The target is a NUDIX domain-containing protein from Bifidobacterium: MGESKEVDYYHGVYGYIEDPTANKLLVVKKTKGAYKGKFDLPGGGQQAGETREDTLRREIREETGADLVEGNDYFISRATTEWTDDDQNPRTLVHTFEIARAVVGAADESVTSSDTDGCCYMAKIAMNPRNASPLVLEALGHFDAVDPDIAEKDA

The starting design is a 69-residue minibinder: MSVEFSYSVRFEERGGKRVAVLEARIVTHPSIPPNRVEITPAEFDAMTFEELLAKFDALVAELLPKIDR

The two are predicted to dock like this:
């Protein structure tokens, strides 16, 4: 039984990384926190002195072993997630996130970090609210939407 | 229905130099054109999240009066 409404605020920078076919997304398996047991985008919080590109590069390397080649367009959003911690207290996470369309080199699926255990390219159509974080789902909605610039194919 | 916003940054070429185009739009009211501002990629990269949000919130604030039309 929770006696208080614990609200945690967290901000991070994350990568939206497609495979060459654009049918799959590089995701990491979360081992802690509100998204424990779900797939999430590689990324995390900014350290002192980092630009957002520095953060993106460091976190992608740490969680997937891949080197960032290029970060591009960003999507900025937030999600509020209610969850129960390991002590059975109700908690609320207010998660703000910046998600960059990113290109990386080869990933190492065996990499682990303090809050992730493994990564893989997963089919975009296999993602849902049960197996994926709000970050994955919102990023798919934003980046996989019809691009207005596609209207002209012979320019 | 509640009002929902979308904040994004797109990198574009402008006269031979690269710019970061910050865009705010009201997703629930798609007939309202989005609001934009251009900054340099270096400015965007170095900007804190709070500074970035302040820019987006200012862009959205200019759109809000148009909802009541």
């Amino acid at each position: 039984m929770g006696e208080s409404k614990e609200v945690d605020y967290y901000h991070g920078v994350y990568g939206y990384i497609e495979d060459p076919t654009a049918n799959k997304l590089l995701v990491v398996k979360k081992t802690k926190g509100a998204y424990k047991g779900k797939f999430d985008l590689p990324g995390g919080g900014q350290q002192a002195g980092e630009t957002r590109e520095d953060t993106l590069r460091r976190e992608i390397r740490e969680e997937t072993g891949a080197d960032l080649v290029e970060g591009n367009d960003y999507f900025i959003s937030r999600a509020t997630t209610e969850w129960t911690d390991d002590d059975q207290n109700p908690r609320t996470l207010v998660h703000t996130f910046e998600i960059a369309r990113a290109v990386v080199g080869a990933a190492d699926e065996s990499v682990t970090s303090s809050d992730t255990d493994g990564c893989c390219y997963m089919a975009k159509i296999a993602m849902n609210p049960r197996n994926a974080s709000p970050l994955v789902l919102e990023a798919l909605g934003h980046f996989d939407a019809v691009d207005p610039d596609i209207a002209e194919k012979d320019a | 229905m509640s009002v929902e916003f979308s904040y994004s940054v797109r990198f574009e070429e402008r006269g031979g130099k690269r710019v970061a185009v910050l865009e705010a739009r009201i997703v629930t009211h798609p007939s309202i054109p989005p609001n934009r501002v251009e900054i340099t990629p270096a400015e965007f990269d170095a900007m804190t999240f709070e500074e970035l949000l302040a820019k987006f919130d200012a862009l959205v604030a200019e759109l809000l009066p148009k909802i009541d039309r």

The site centres on a target strand running through Asn72, Asp73, Tyr74 and Ile76, which pairs with the binder's first strand through backbone hydrogen bonds. The binder's first helix meets target Thr51, Arg52 and Glu53, while its second lies against target His11, Ile76, Thr96 and Glu98.

All structures and binding effects here are computed predictions, and experiments might show otherwise. Every swap is in the binder, and each mutant is compared with the reference, the best design so far.

## Mutant 1: positions 48 and 49

Thr48Leu + Phe49Trp leaves predicted affinity about the same, so the starting design remains the reference. Loop residue 48 only grazes target Arg52 in either form. In the second helix, tryptophan keeps phenylalanine's contacts with target His11, Thr96 and Glu98 and also reaches Ile76. Binder Leu52 loses its own contact with that isoleucine, so gain and loss may cancel.

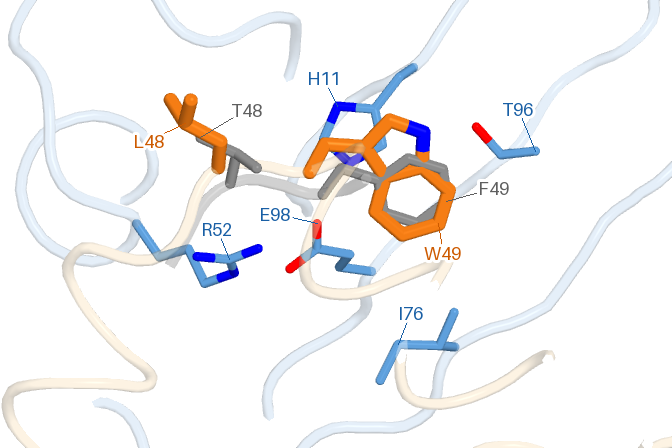
Thr48Leu + Phe49Trp near target His11, Arg52, Ile76, Thr96 and Glu98, with old side chains gray, new ones orange and target residues blue. Each close-up shows one of several predicted models, with close polar atoms joined by dashes; the text follows the consensus of the predictions, so the two can differ.

## Mutant 2: positions 44 and 52

Phe44Gln + Leu52Lys is predicted to be very damaging. In the reference, Phe44 of the first helix rests against target Arg52 and Tyr74, and Leu52 of the second covers target Ile76. The mutant cannot be placed reliably, plausibly because two hydrophobic contacts turn polar at once.

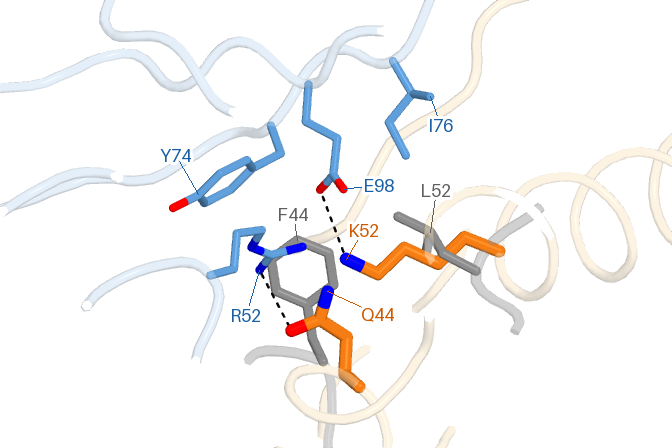
Phe44Gln + Leu52Lys beside target Arg52, Tyr74, Ile76 and Glu98.

## Mutant 3: positions 10 and 49

With Arg10Ala + Phe49Tyr, predicted affinity is higher, and both swaps enter the reference. On the first strand, alanine gives up most of arginine's contact with target Asp73. Tyrosine meets target His11, Thr96 and Glu98 as phenylalanine does, and its hydroxyl may suit these polar neighbours, though no new hydrogen bond appears. Binder Asp45 meanwhile loses its hold on target Thr51 and Arg52, so the contacts alone do not explain the gain.

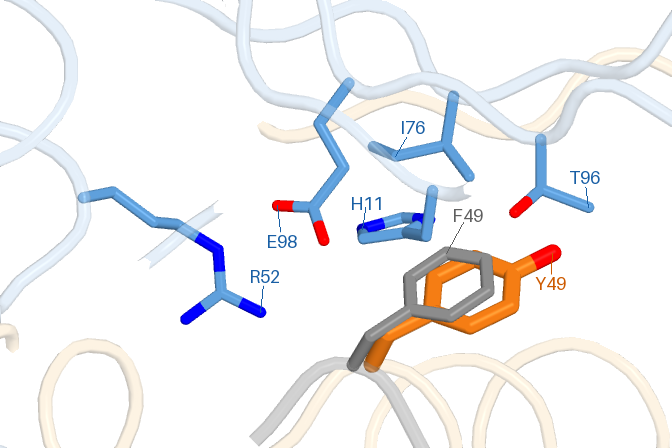
Phe49Tyr among target His11, Thr96 and Glu98.

## Mutant 4: positions 11 and 49

The modelled interaction gets much weaker with Phe11Met + Tyr49Phe. On the first strand, methionine retains the packing against target Asn72 and the backbone hydrogen bond to Asp73, but lacks the ring's contact with target Tyr74. Residue 49 keeps its partners while losing its hydroxyl. Either change could contribute.

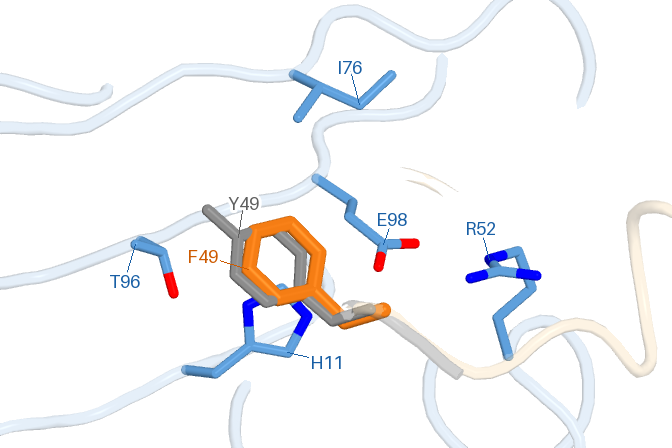
Tyr49Phe facing target His11, Thr96 and Glu98.

## Mutant 5: positions 18 and 49

Arg18Tyr + Tyr49Arg gives far lower predicted affinity, with no dependable binding pose. Arg18, on the binder's second strand, only brushes target Asn72, whereas binder Tyr49 sits against target His11, Thr96 and Glu98. Arginine might seem a natural partner for that glutamate, but a flexible, charged chain may be a poor substitute for a flat ring.

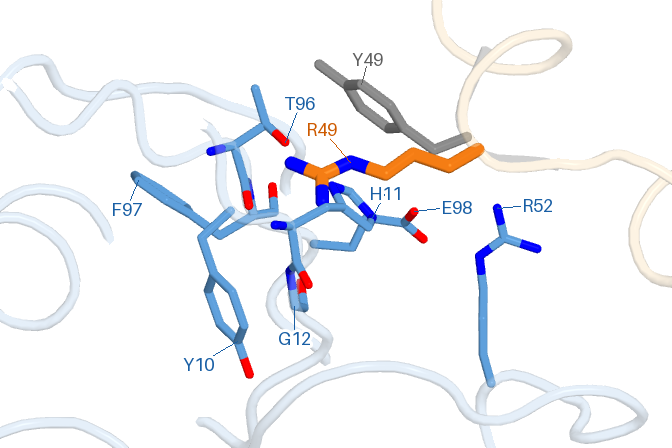
Tyr49Arg, overlaid on the reference pose, near target His11, Thr96 and Glu98.

## Mutant 6: positions 18 and 49

Predicted affinity is lower for Arg18Lys + Tyr49Phe. Lysine preserves the charge but loses the faint touch on target Asn72. Phenylalanine stays against target His11 and Thr96 and exchanges Glu98 for Ile76, consistent with a less polar ring favoring a more hydrophobic neighbour.

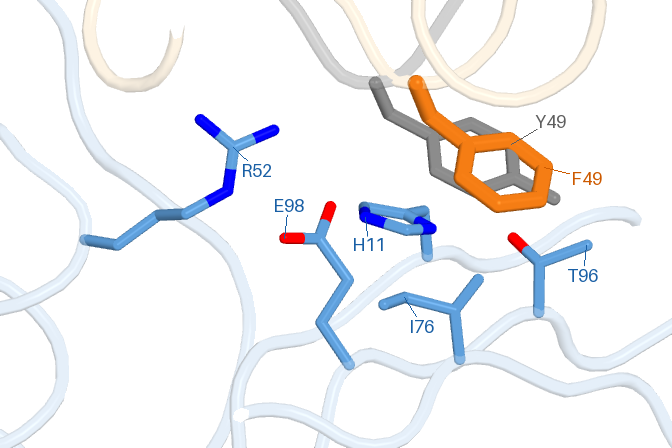
Tyr49Phe with target His11, Ile76, Thr96 and Glu98.

## Mutant 7: positions 49 and 52

Tyr49Asn + Leu52Tyr makes the modelled interaction far weaker and leaves the binder's placement uncertain. Asparagine may be too small to span target His11, Thr96 and Glu98, while tyrosine may crowd the space that leucine fills beside target Ile76.

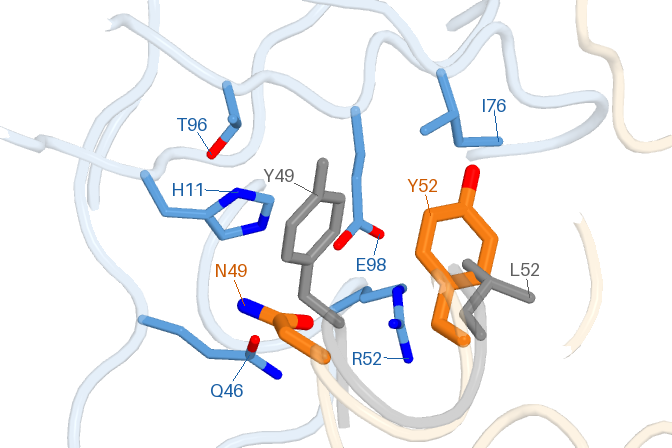
Tyr49Asn + Leu52Tyr, superimposed on the reference pose, with target His11, Ile76, Thr96 and Glu98.

## Mutant 8: positions 18 and 47

Arg18Tyr + Met47Gln is predicted to be severely damaging, and no trustworthy pose emerges. In the reference, binder Arg18 skims target Asn72, and loop residue Met47 hydrogen-bonds to target Arg52 through its backbone. Glutamine could offer the same bond, so these contacts leave the loss unexplained.

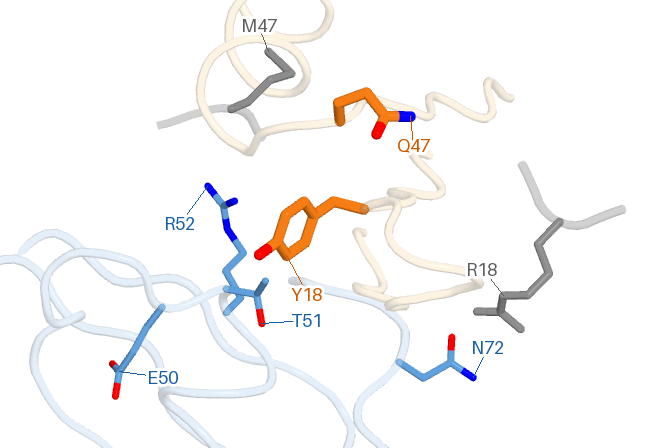
Arg18Tyr + Met47Gln, laid onto the reference pose, near target Thr51, Arg52 and Asn72.

## Mutant 9: positions 33 and 49

For Pro33Ala + Tyr49Phe, predicted affinity is much lower. Loop residue 33 has no lasting target contact before or after. Phenylalanine keeps target His11, Thr96 and Glu98 and adds Phe97, but binder Val9 stops packing against target Tyr74. The missing hydroxyl may matter, as may a loop loosened by losing its proline.

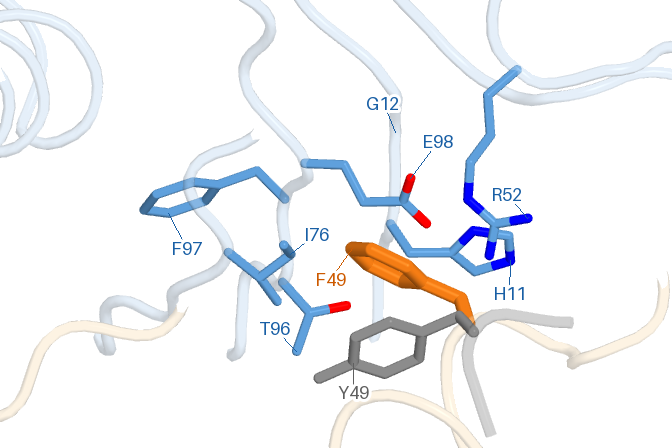
Tyr49Phe beside target His11, Thr96, Phe97 and Glu98.

## Mutant 10: positions 11 and 47

Phe11Arg + Met47Trp greatly weakens the modelled interaction. Arginine holds on to target Asn72 and the backbone bond to Asp73 but loses Tyr74. Tryptophan keeps the loop's backbone bond to target Arg52 and gains no contact for its bulk. Lost packing, added charge or a crowded loop could each be responsible.

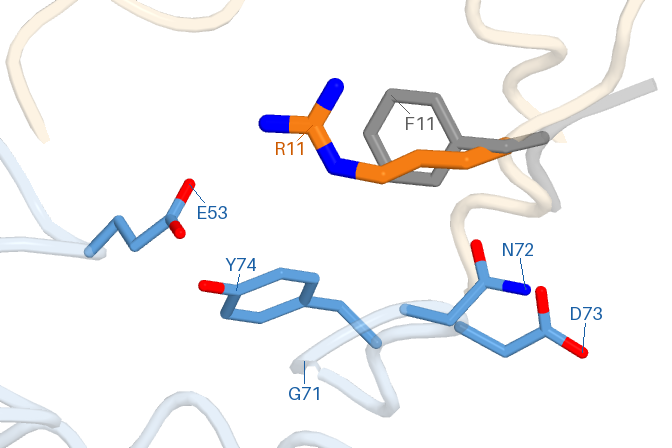
Phe11Arg alongside target Asn72, Asp73 and Tyr74.

## Mutant 11: positions 37 and 45

Val37Leu + Asp45Asn is predicted to be advantageous and becomes the reference. Residue 37, on the third strand, stays clear of the target. In the first helix, Asp45 makes only glancing contact with target Thr51 and Arg52. Asparagine packs against and hydrogen-bonds to that threonine, and also bonds to the backbones of target Arg52 and Glu53.

Aspartate makes similar contacts in the starting design, but with its negative charge close to target Glu53. The neutral amide probably allows these bonds without the repulsion, although an indirect contribution from binder Leu37 cannot be excluded.

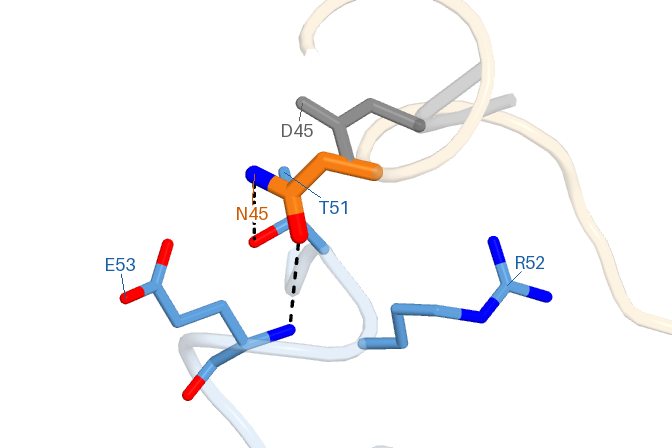
Asp45Asn next to target Thr51, Arg52 and Glu53.

## Mutant 12: positions 44 and 45

With Phe44Trp + Asn45Arg, predicted affinity is far lower and the bound arrangement is unreliable. Tryptophan may be too large for phenylalanine's place against target Arg52 and Tyr74. Arginine is probably too long to reproduce asparagine's close hydrogen bonds around target Thr51 and Glu53.

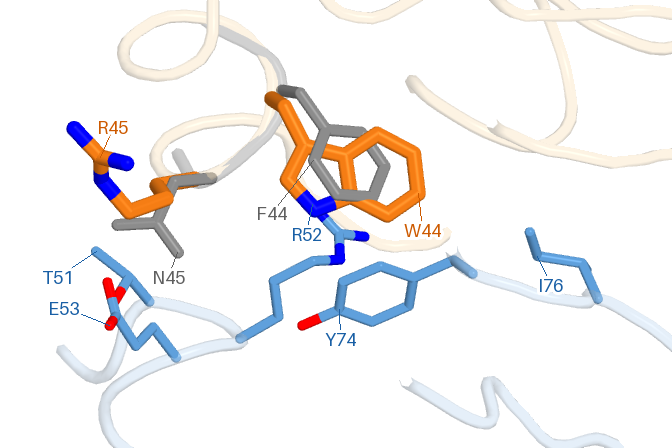
Phe44Trp + Asn45Arg, overlaid on the reference pose, with target Thr51, Arg52, Glu53 and Tyr74.

## Mutant 13: positions 11 and 63

The modelled interaction gets stronger with Phe11Met + Leu63Asn, and both swaps are carried forward. Methionine keeps the contact with target Asn72 and the backbone bond to Asp73, while giving up the ring's packing against that aspartate. Residue 63, in the second helix, has no persistent target contact in either form, so the contacts offer no clear reason for the gain. Phe11Met also occurs in mutant 4, which suggests that the loss there reflects Tyr49Phe or the different background.

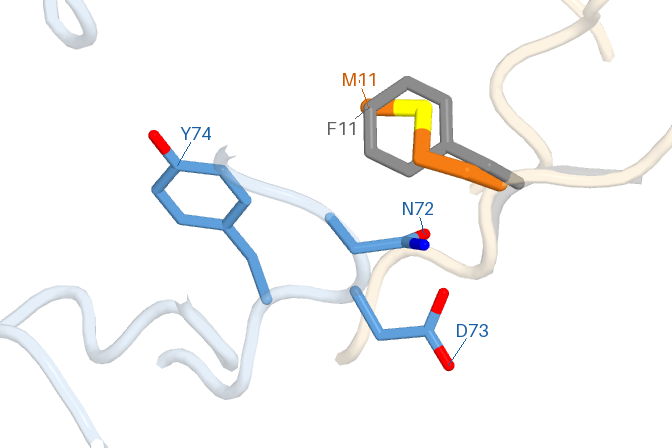
Phe11Met beside target Asn72, Asp73 and Tyr74.

## Mutant 14: positions 8 and 49

Ser8Thr + Tyr49Phe lowers predicted affinity. On the first strand, serine lightly touches target Tyr74, Ile76 and His142, and threonine adds only a graze of Phe75. Residue 49 keeps its partners, but binder Leu52 loses target Ile76. Each return to Phe49 has now fared worse with a different companion swap, which implicates the hydroxyl without isolating it.

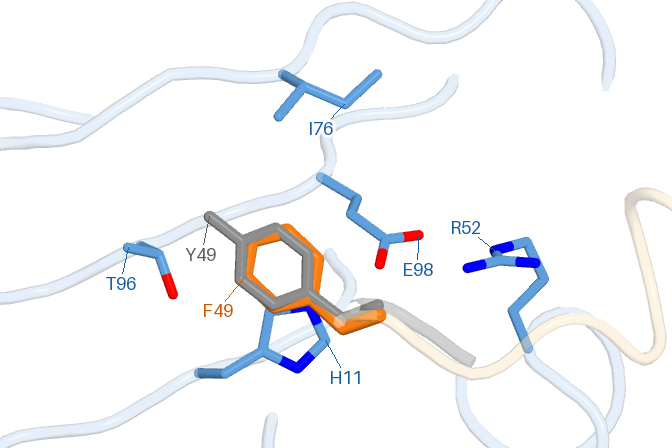
Tyr49Phe near target His11, Ile76, Thr96 and Glu98.

## Mutant 15: positions 44 and 56

Phe44Asn + Phe56Tyr is predicted to be highly damaging, leaving no well-defined pose. Asparagine removes the ring that lies against target Arg52 and Tyr74. In the second helix, tyrosine adds a hydroxyl where binder Phe56 meets target Ile76, whose side chain offers no hydrogen-bond partner. Both could disrupt packing.

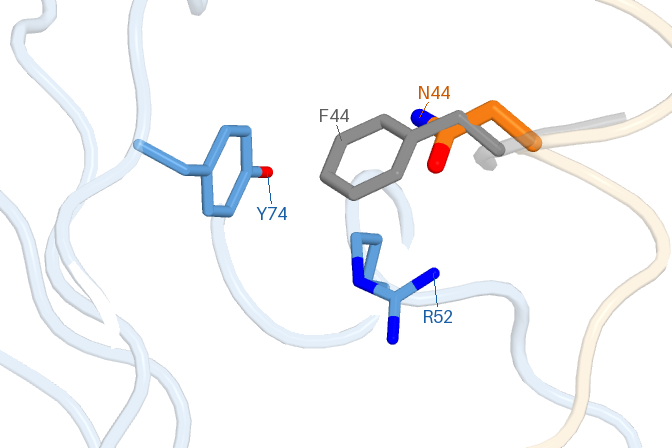
Phe44Asn, superimposed on the reference pose, with target Arg52 and Tyr74.

## Mutant 16: positions 7 and 44

Tyr7Phe + Phe44Val yields a much weaker modelled interaction. Valine preserves the backbone bond to target Arg52 but loses the packing against it and Tyr74, and binder Tyr49 loses target Glu98. On the binder's first strand, Phe7 keeps its backbone pairing and adds packing against target Ile76, while Ser8 gains target Phe75. These additions do not compensate, suggesting that position 44 needs reach as well as hydrophobicity.

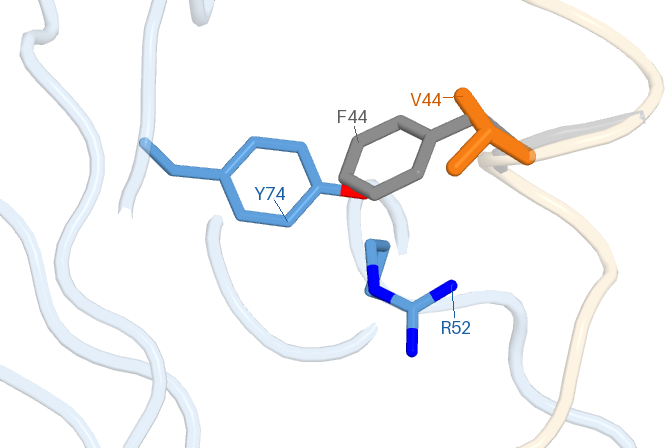
Phe44Val facing target Arg52 and Tyr74.

## What the target wants

The best design is mutant 13, which carries Arg10Ala + Phe11Met + Val37Leu + Asp45Asn + Phe49Tyr + Leu63Asn. Its interface is confidently modelled, and its predicted affinity is far higher than the starting design's.

Its sequence is: MSVEFSYSVAMEERGGKRVAVLEARIVTHPSIPPNRLEITPAEFNAMTYEELLAKFDALVAENLPKIDR

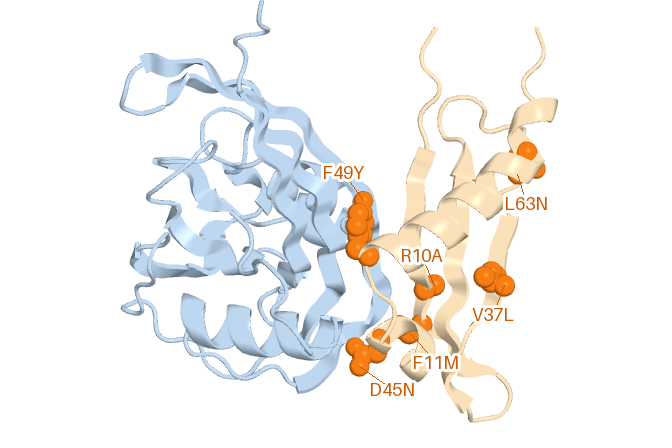
The final complex, with the target pale blue, the binder pale orange and side chains that differ from the start as orange spheres.

The predictions favor a binder strand whose backbone at positions 7, 9 and 11 bonds to target Ile76, Tyr74 and Asp73, with methionine or phenylalanine at 11 against target Asn72. In the binder's first helix, they favor Phe44 against target Arg52 and Tyr74, followed by a short, neutral Asn45 that bonds to target Thr51 and the adjoining backbone. The backbone of binder Met47 adds a bond to target Arg52. In the second helix, they favor an aromatic ring at 49, preferably tyrosine, over target His11, Thr96 and Glu98, with the binder's hydrophobic Leu52 and Phe56 covering target Ile76.

Because the swaps come in pairs, these preferences are inferences. The predictions argue against replacing binder Phe44 with anything smaller, larger or polar, stripping Tyr49 of its ring or hydroxyl, putting polar side chains at 52 or 56, and placing a negative charge beside target Glu53.